The target is the LexA repressor from Eubacteriales.

Target sequence: MSELLNDKQKRVLDFLRRRSQSGIPPTVREICRETGIKSTSSVHAVLLKLNQMGYISKDDKASRSIRLEGAVTAESVPVLGVVTAGIPILAVENIEEYIPVEMSLARDKELFALRVRGDSMIDAAILDGDYVICEQTEWVRSGEIVVALMEDEATVKRYVNRDGVIALMPENDAYEPIYPESLQILGRVVALYRKM

Starting nanobody, numbered sequentially along the chain: EVQLVESGGGLVKPGGSLRLSCAASGFTISSKMTAWFRQAPGKEREFVSAISRSGSPRYADSVKGRFTISRDNAKNSLYLQMNSLRAEDTAVYYCAADSNPAFADFDEANFGYWGQGTLVTVSS

The predicted pose of the binder on its target:
């Protein structure tokens, strides 16, 4: 079943893999430029062969976008470094890297991720160094784990509304609840991503 | 003083449409989360739809695809466009606004300001 890739095929596939992390599908002219293959007909032939070998697929006629096989089942979720009040959360300068998540998790949602620092959520099995996968939303429910902006820093806590009293609850007895006067929710945690 | 005044209720046939309005005074409509709730005779008041300060809408499952919430900041008003009305949509509809900027959910307990309600009757 496996077939060795020639040099042109490797260069094109490597470029498609790098480009797929940005979420912007390339044009044939971009492929020519970035891989050093001078002829668009050569790039078309390479793309046809990669498709025949199962590495890529075509979209419908209207888009003519190139898709990596396997990448259709995953969404690239941006990992945010610094989140600052007044700057859009998904601004390019905030994005440090991307991680893949299952497309079913991303359905009808805008996702982002943050790297967890500290141990305030260990009783919810959220550990230092974990990535929390979050739906970008202002809407949460009592009992959900949320990302809130507090004093120009993002924090991960459990949102609790008990009879109109709002608290951001740590999941660690060593920490005290926060009772905010106002609250900016950045998202709600829907998954964890942990490399072992 | 925060006030909310609903209008636009009435009698409509099944499959018909109505547009509810809620005029706000005493606050800028975009400074609060605002919502529509409804209460049918003999039932508990239930969430229908809400719009966040930034304009993001949320809908109860029973009304998704049929109702549209919107806001006009220049008129300081909240709207509910109700299409494809059914008999089970018969209720008094209430406009509501949050009383605390720390609230981020849509439980009835989040809303401290309420209008008087406007009756919508869906009947042949």
């Amino acid at each position: 079943m496996s077939e060795l890739l020639n040099d042109k095929q490797k260069r094109v596939l490597d470029f498609l893999r790098r480009r797929s992390q940005s979420g912007i599908p390339p044009t044939v002219r971009e492929i020519c430029r970035e891989t050093g293959i001078k002829s668009t007909s050569s790039v078309h032939a390479v793309l046809l062969k990669l498709n025949q070998m199962g590495y890529i697929s075509k979209d419908d006629k209207a888009s003519r976008s190139i898709r990596l096989e396997g990448a259709v089942t995953a969404e690239s979720v941006p990992v945010l470094g610094v989140v600052t009040a007044g700057i859009p959360i998904l601004a390019v300068e905030n994005i440090e890297e991307y991680i893949p998540v299952e497309m079913s998790l991303a359905r009808d949602k805008e996702l982002f991720a943050l790297r967890v620092r500290g141990d305030s959520m260990i009783d919810a099995a959220i550990l230092d160094g974990d990535y929390v996968i979050c739906e970008q939303t202002e809407w949460v429910r009592s009992g959900e784990i949320v990302v809130a902006l507090m004093e120009d820093e993002a924090t991960v806590k459990r949102y609790v509304n008990r009879d109109g009293v709002i608290a951001l609850m740590p999941e660690n007895d060593a920490y005290e609840p926060i009772y905010p006067e106002s609250l900016q929710i950045l998202g709600r945690v829907v998954a964890l991503y942990r490399k072992m | 003083e925060v006030q909310l005044v609903e209008s636009g209720g009435g009698l409509v046939k099944p499959g018909g449409s109505l547009r509810l309005s809620c005029a706000a005074s005493g606050f800028t409509i975009s400074s609060k989360m605002t919502a529509w709730f409804r209460q049918a005779p003999g039932k508990e008041r239930e969430f229908v739809s809400a719009i966040s300060r930034s304009g993001s809408p949320r809908y109860a499952d029973s009304v998704k695809g049929r109702f549209t919430i919107s806001r006009d900041n220049a008129k300081n008003s909240l709207y509910l466009q109700m299409n494809s009305l059914r008999a089970e949509d018969t209720a008094v509809y209430y406009c509501a606004a949050d009383s605390n900027p720390a609230f981020a959910d849509f439980d009835e307990a989040n809303f401290g300001y309420w209008g008087q309600g406007t009756l919508v009757t869906v009947s042949s």

All structures and effects on binding here are computed rather than measured, so they may be mistaken.

The first replacement is P57M, in the binder's CDR2, where Pro57 only grazes the target's Trp139. With P57M introduced, the predicted affinity falls, and the starting design stays in place. The variant has no reliably modelled binding position, so its contacts cannot explain the decline. Proline restricts the backbone, and it may help hold its neighbours in a shape that fits the target.

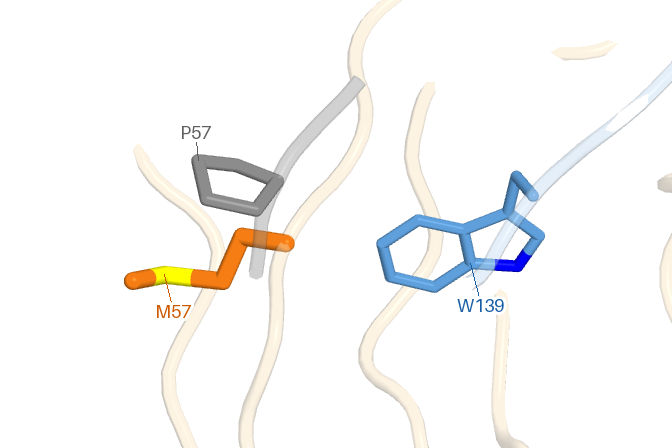
P57M beside the target's Trp139, with the old side chain in gray, the new one in orange and the target residue in blue. These views use one predicted model apiece and draw its polar contacts as dashes; only those that persist from model to model count as bonds in the text.

F106V changes a CDR3 phenylalanine that also makes only light contact with the target's Trp139. The predicted affinity improves over the start, making this variant the best design so far. Val106 rests against Trp139, the binder's Ser56 and the backbone of its Pro57 gain hydrogen bonds to that residue, and its Asp105 settles against the target's Asn161. The binder's Ser52 loses its packing against the target's Glu138. The compact valine probably fits beside the tryptophan more easily than a phenyl ring does, letting the surrounding loops adjust.

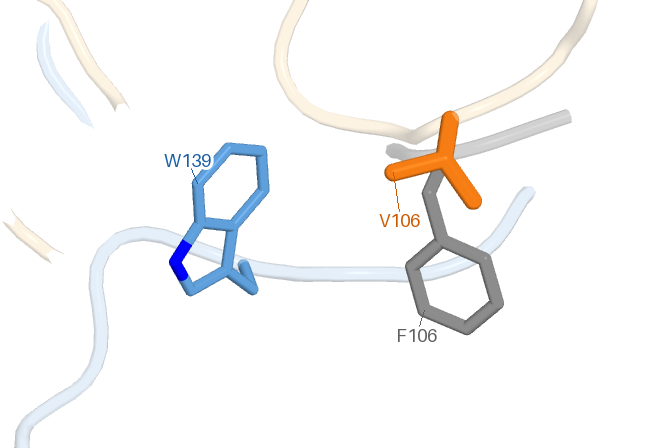
F106V beside the target's Trp139.

R58L replaces a CDR2 arginine that lies against the target's Trp139. The R58L variant is a keeper: it is predicted to bind better, and the replacement is carried forward with F106V. Leu58 keeps the tryptophan contact, although the backbone of the binder's Pro57 loses its hydrogen bond to Trp139. A plausible reading is that this position can cover the ring without the cost of confining a long, positively charged side chain.

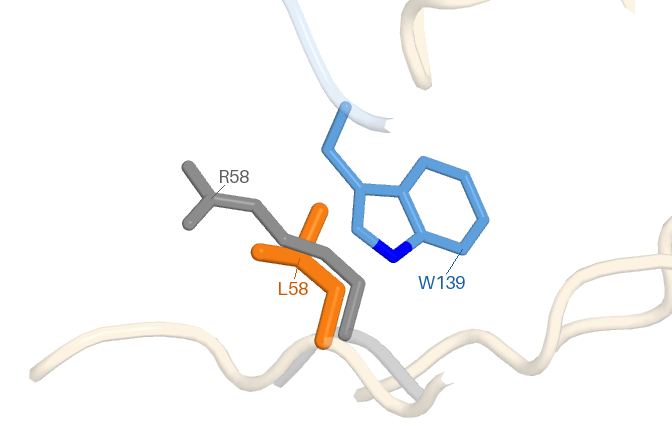
R58L with the target's Trp139.

A50G removes the methyl group of Ala50, another CDR2 residue in contact with the target's Trp139. With A50G introduced, the computed affinity falls sharply, and alanine is retained. No dependable model of the complex emerges. Glycine both removes a packing surface and loosens the backbone, and either effect could make this small change so costly.

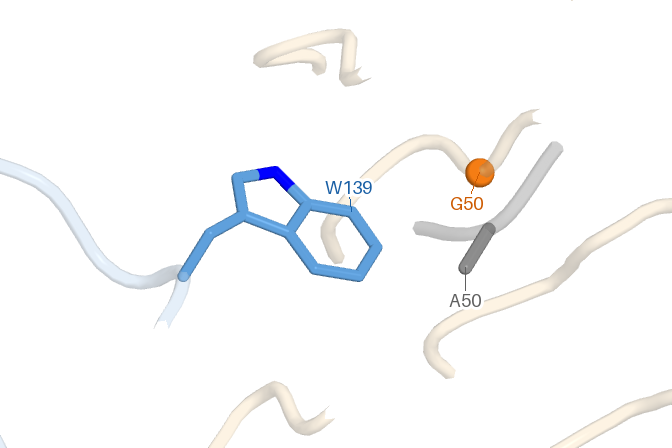
A50G next to the target's Trp139.

D105L alters CDR3, where Asp105 lies against the target's strand residues Tyr159 and Asn161 and forms hydrogen bonds with them. The predicted affinity shows a steep decline from the best design so far, so the replacement is discarded. The variant cannot be placed on the target with confidence. Leucine branches much as aspartate does, but its side chain cannot form hydrogen bonds, which suggests that shape alone is insufficient here.

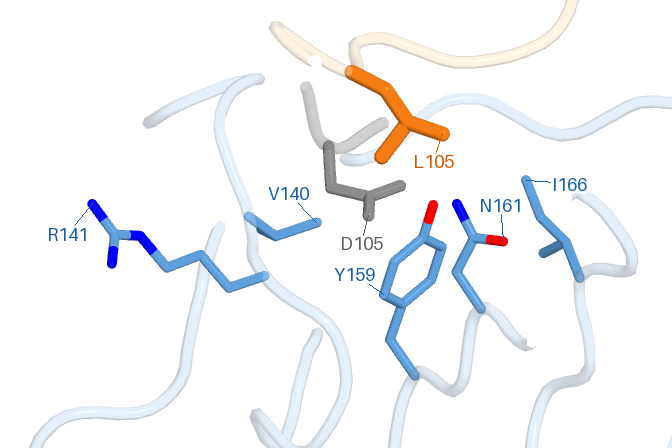
D105L among the target's Val140, Arg141, Tyr159, Asn161 and Ile166.

M33V shortens the CDR1 methionine that sits against the target's Trp139. The M33V variant brings no clear gain or loss in predicted binding, and Met33 stays. Valine touches the same tryptophan, so either hydrophobic side chain appears able to supply the contact.

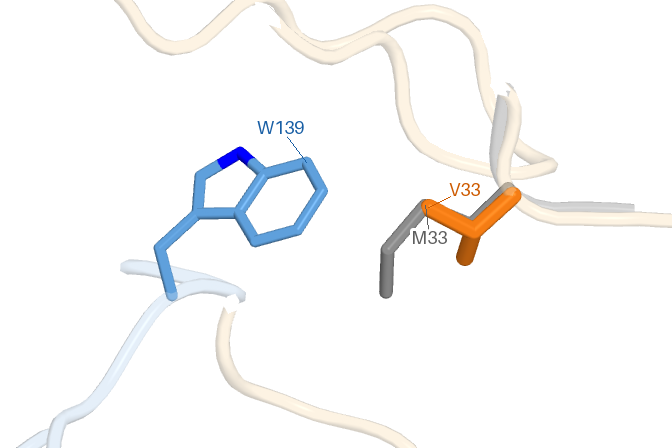
M33V beside the target's Trp139.

S56R replaces a CDR2 serine that hydrogen-bonds to the target's Trp139 through both its backbone and its side chain. With S56R introduced, the modelled affinity drops, and the variant is set aside. Arg56 preserves the backbone bond and leans on the target's Glu138, but the side-chain bond disappears. No salt bridge forms with the glutamate, so the arginine may offer too little in return for the lost hydroxyl.

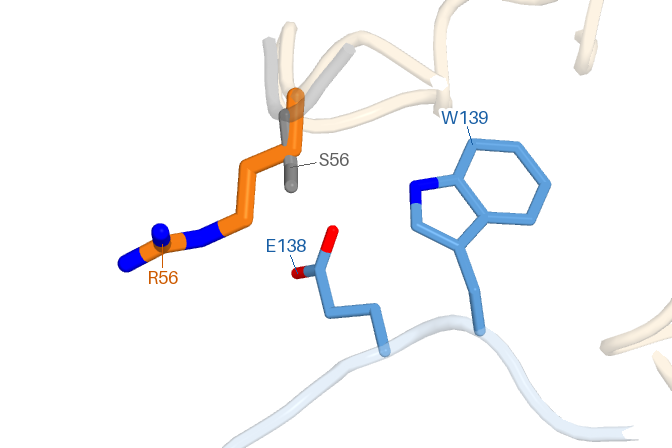
S56R with the target's Glu138 and Trp139.

F103A removes a CDR3 aromatic ring that contacts the target's Asn161, Gly164 and Ile166. The predicted affinity shows a large improvement over the best design so far, and F103A joins F106V and R58L. Ala103 itself only brushes the target's Tyr159 and Ile166. However, the binder's Asn100 gains a hydrogen bond to the backbone of the target's Gly164, and the backbone of its Asp105 gains one to Tyr159. The ring probably kept the loop from seating closely, a reminder that a side chain can touch the target and still be in the way.

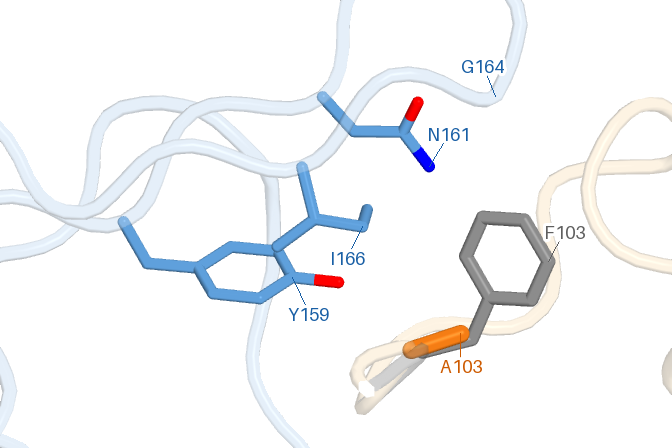
F103A among the target's Tyr159, Asn161, Gly164 and Ile166.

D105Q puts a longer, neutral amide in place of the binder's Asp105, which now holds the target's Tyr159 through its backbone as well as bonding to Tyr159 and Asn161 through its side chain. The D105Q variant is dropped, as it is predicted to bind far worse. Gln105 lies against the target's Arg141 and Asn161 and bonds to the backbone of Ser142, abandoning the original hydrogen bonds. The binder's Ala104 also loses contact with the target's Ile185. Polarity alone seems inadequate, and aspartate's reach or charge probably matters.

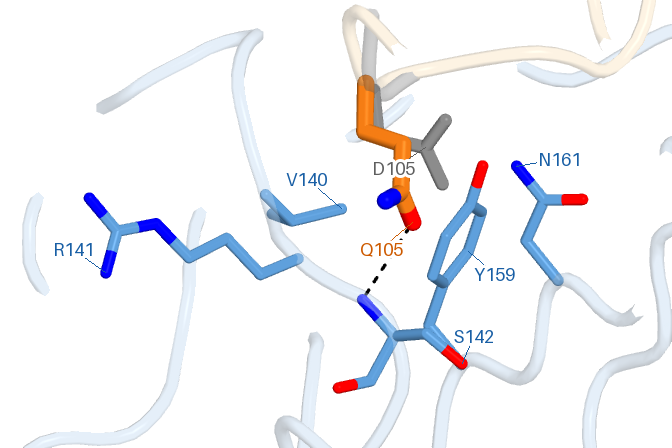
D105Q among the target's Val140, Arg141, Ser142, Tyr159 and Asn161.

S56Q lengthens the CDR2 serine whose side chain hydrogen-bonds to the target's Trp139. With S56Q introduced, the expected affinity holds about steady, and Ser56 remains. Gln56 bonds to the target's Thr137 and the backbone of Glu138, while resting on Trp139 and bonding to it through its own backbone. These polar contacts may compensate for the lost hydroxyl in a way that arginine's contacts do not.

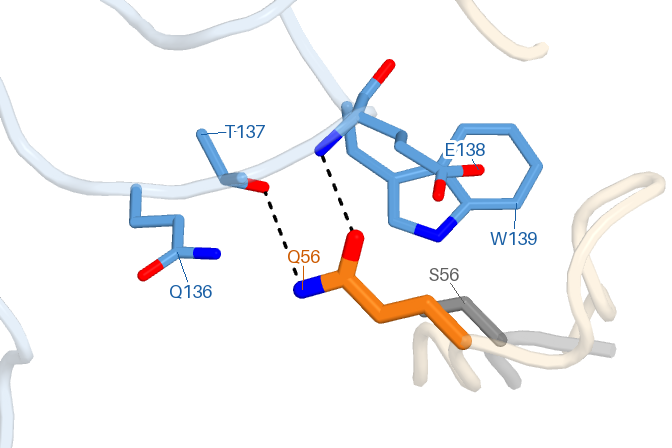
S56Q with the target's Gln136, Thr137, Glu138 and Trp139.

S52K changes a CDR2 serine that hydrogen-bonds to the target's Glu138 and nestles against Trp139. The computed affinity declines steeply from the best design so far, and serine is kept. The binder adopts a different position, with Lys52 touching the target's Asp123 and forming a salt bridge with Asp173. Lysine is probably too long for the original site, and a new salt bridge need not make up for a rearranged interface.

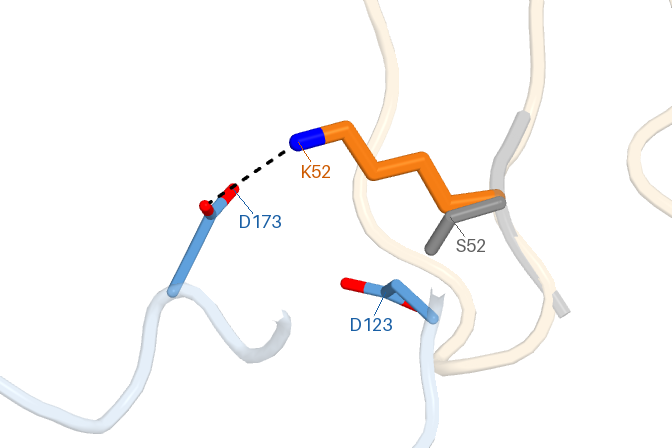
S52K with the target's Asp123 and Asp173, with the old binder laid onto the new pose.

A102V enlarges a CDR3 alanine that contacts the target's Ile166, Pro180 and Ser182. The A102V variant is predicted to bind about equally well and is not carried forward. Val102 keeps Ile166 and Ser182 and trades Pro180 for the target's Glu181 and Leu183, while the binder's Pro101 loses its contact with Ser182. The added bulk seems to redistribute the packing without improving it.

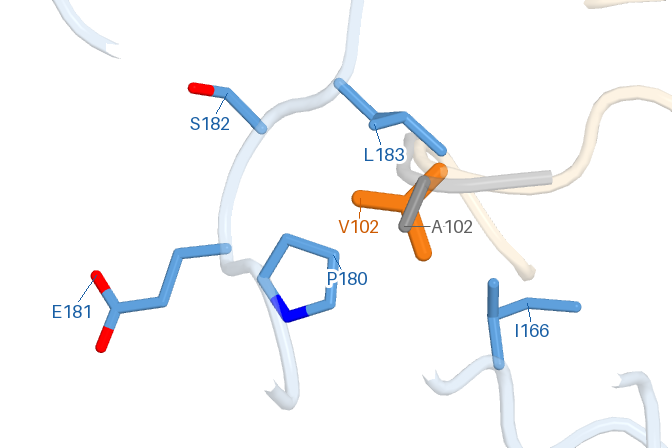
A102V among the target's Ile166, Pro180, Glu181, Ser182 and Leu183.

D105K reverses the charge of the binder's Asp105, the hydrogen-bond partner of the target's Tyr159 and Asn161. With D105K introduced, the predicted affinity plunges, so aspartate stays. The modelled arrangement is too uncertain to show new contacts. Taken with leucine and glutamine, lysine suggests that this site prefers a short, negatively charged hydrogen-bond acceptor.

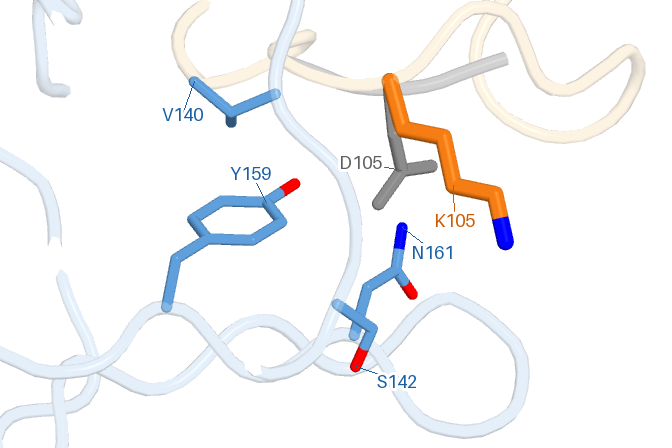
D105K among the target's Val140, Ser142, Tyr159 and Asn161.

V106T swaps a methyl group for a hydroxyl on the CDR3 valine that rests against the target's Trp139. The modelled affinity shows no real departure from the best design so far, which keeps Val106. Threonine maintains the tryptophan contact. Since it shares valine's shape, and phenylalanine fares worse, compactness probably matters more here than strict hydrophobicity.

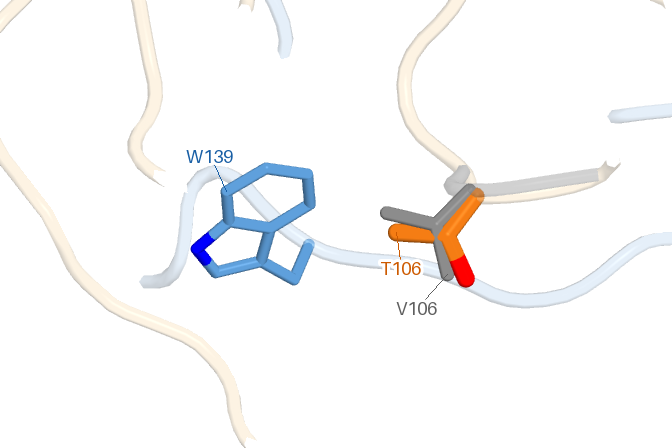
V106T beside the target's Trp139.

L58E places a negative charge in CDR2, where Leu58 lies against the target's Trp139. The L58E variant yields neither gain nor loss in predicted binding, and leucine is retained. Glu58 also lies against the tryptophan, perhaps using its methylene groups. This suggests that the benefit of R58L owes more to removing arginine's length or positive charge than to adding a hydrophobic group.

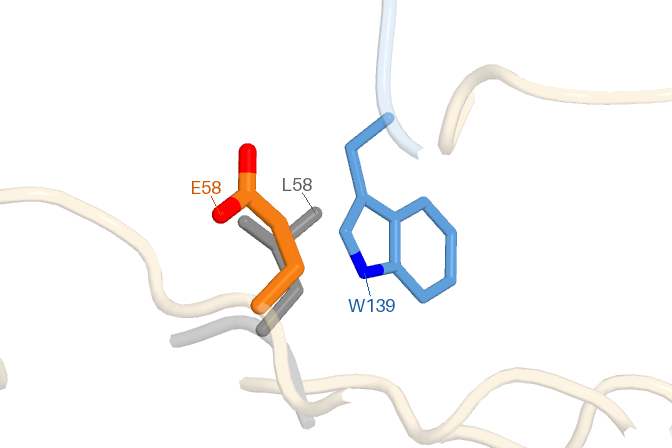
L58E with the target's Trp139.

A109S adds a hydroxyl to a CDR3 alanine that touches the target's Asp163. With A109S introduced, the computed affinity is essentially unchanged, and Ala109 stays. Ser109 keeps the contact and adds a hydrogen bond to the backbone of the target's Gly164. That bond may merely repay the cost of taking the polar groups out of water.

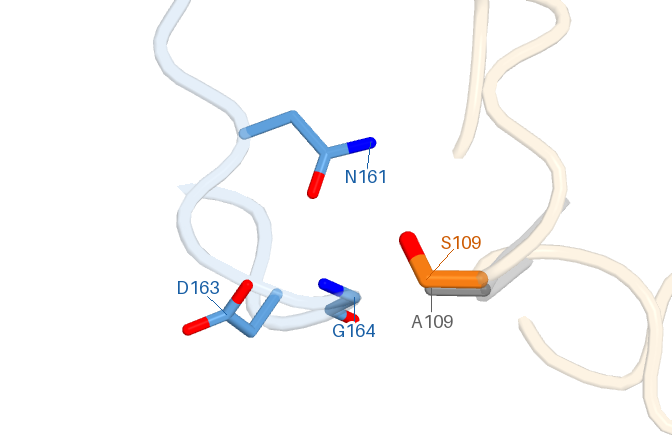
A109S with the target's Asn161, Asp163 and Gly164.

The best design overall is R58L+F103A+V106's parent replacement F106V, that is, R58L+F103A+F106V. It is predicted to bind far better than the start, and its interface is modelled with confidence.

Final sequence: EVQLVESGGGLVKPGGSLRLSCAASGFTISSKMTAWFRQAPGKEREFVSAISRSGSPLYADSVKGRFTISRDNAKNSLYLQMNSLRAEDTAVYYCAADSNPAAADVDEANFGYWGQGTLVTVSS

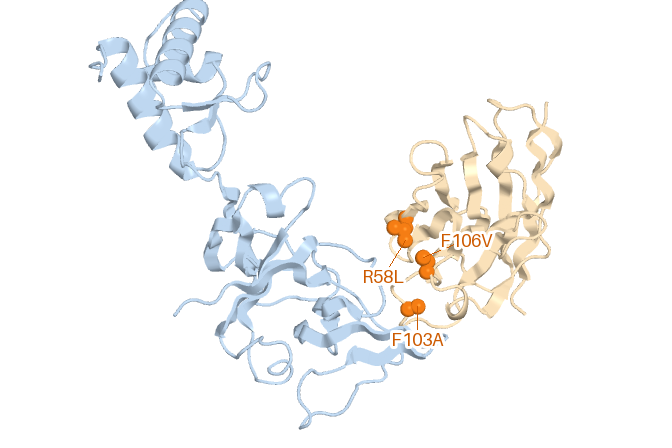
The whole final complex, with the target in pale blue, the binder in pale orange and the side chains that differ from the start as orange spheres.

The predictions favor a binder that surrounds the target's loop residue Trp139 with small or medium side chains. On the binder, that means alanine at 50, methionine or valine at 33, leucine or glutamate at 58, and valine or threonine at 106. The binder's Ser52 and Ser54 supply hydrogen bonds to the target's neighbouring Glu138, while serine or glutamine suits binder position 56 and proline is preferred at 57.

Along the target's Tyr159, Asn161 and Ile166, the predictions favor a closely seated CDR3, with aspartate at 105, a small residue such as alanine at 103, and alanine or valine at 102. The binder's Asn100, Pro101, Ala104 and Asn110 add hydrogen bonds through their side chains or backbones, though no variant tests them. The changes to avoid in the binder are phenylalanine at 103 or 106, long positive side chains at 52, 56 or 58, glycine at 50, methionine at 57, and giving up the short acidic side chain at 105.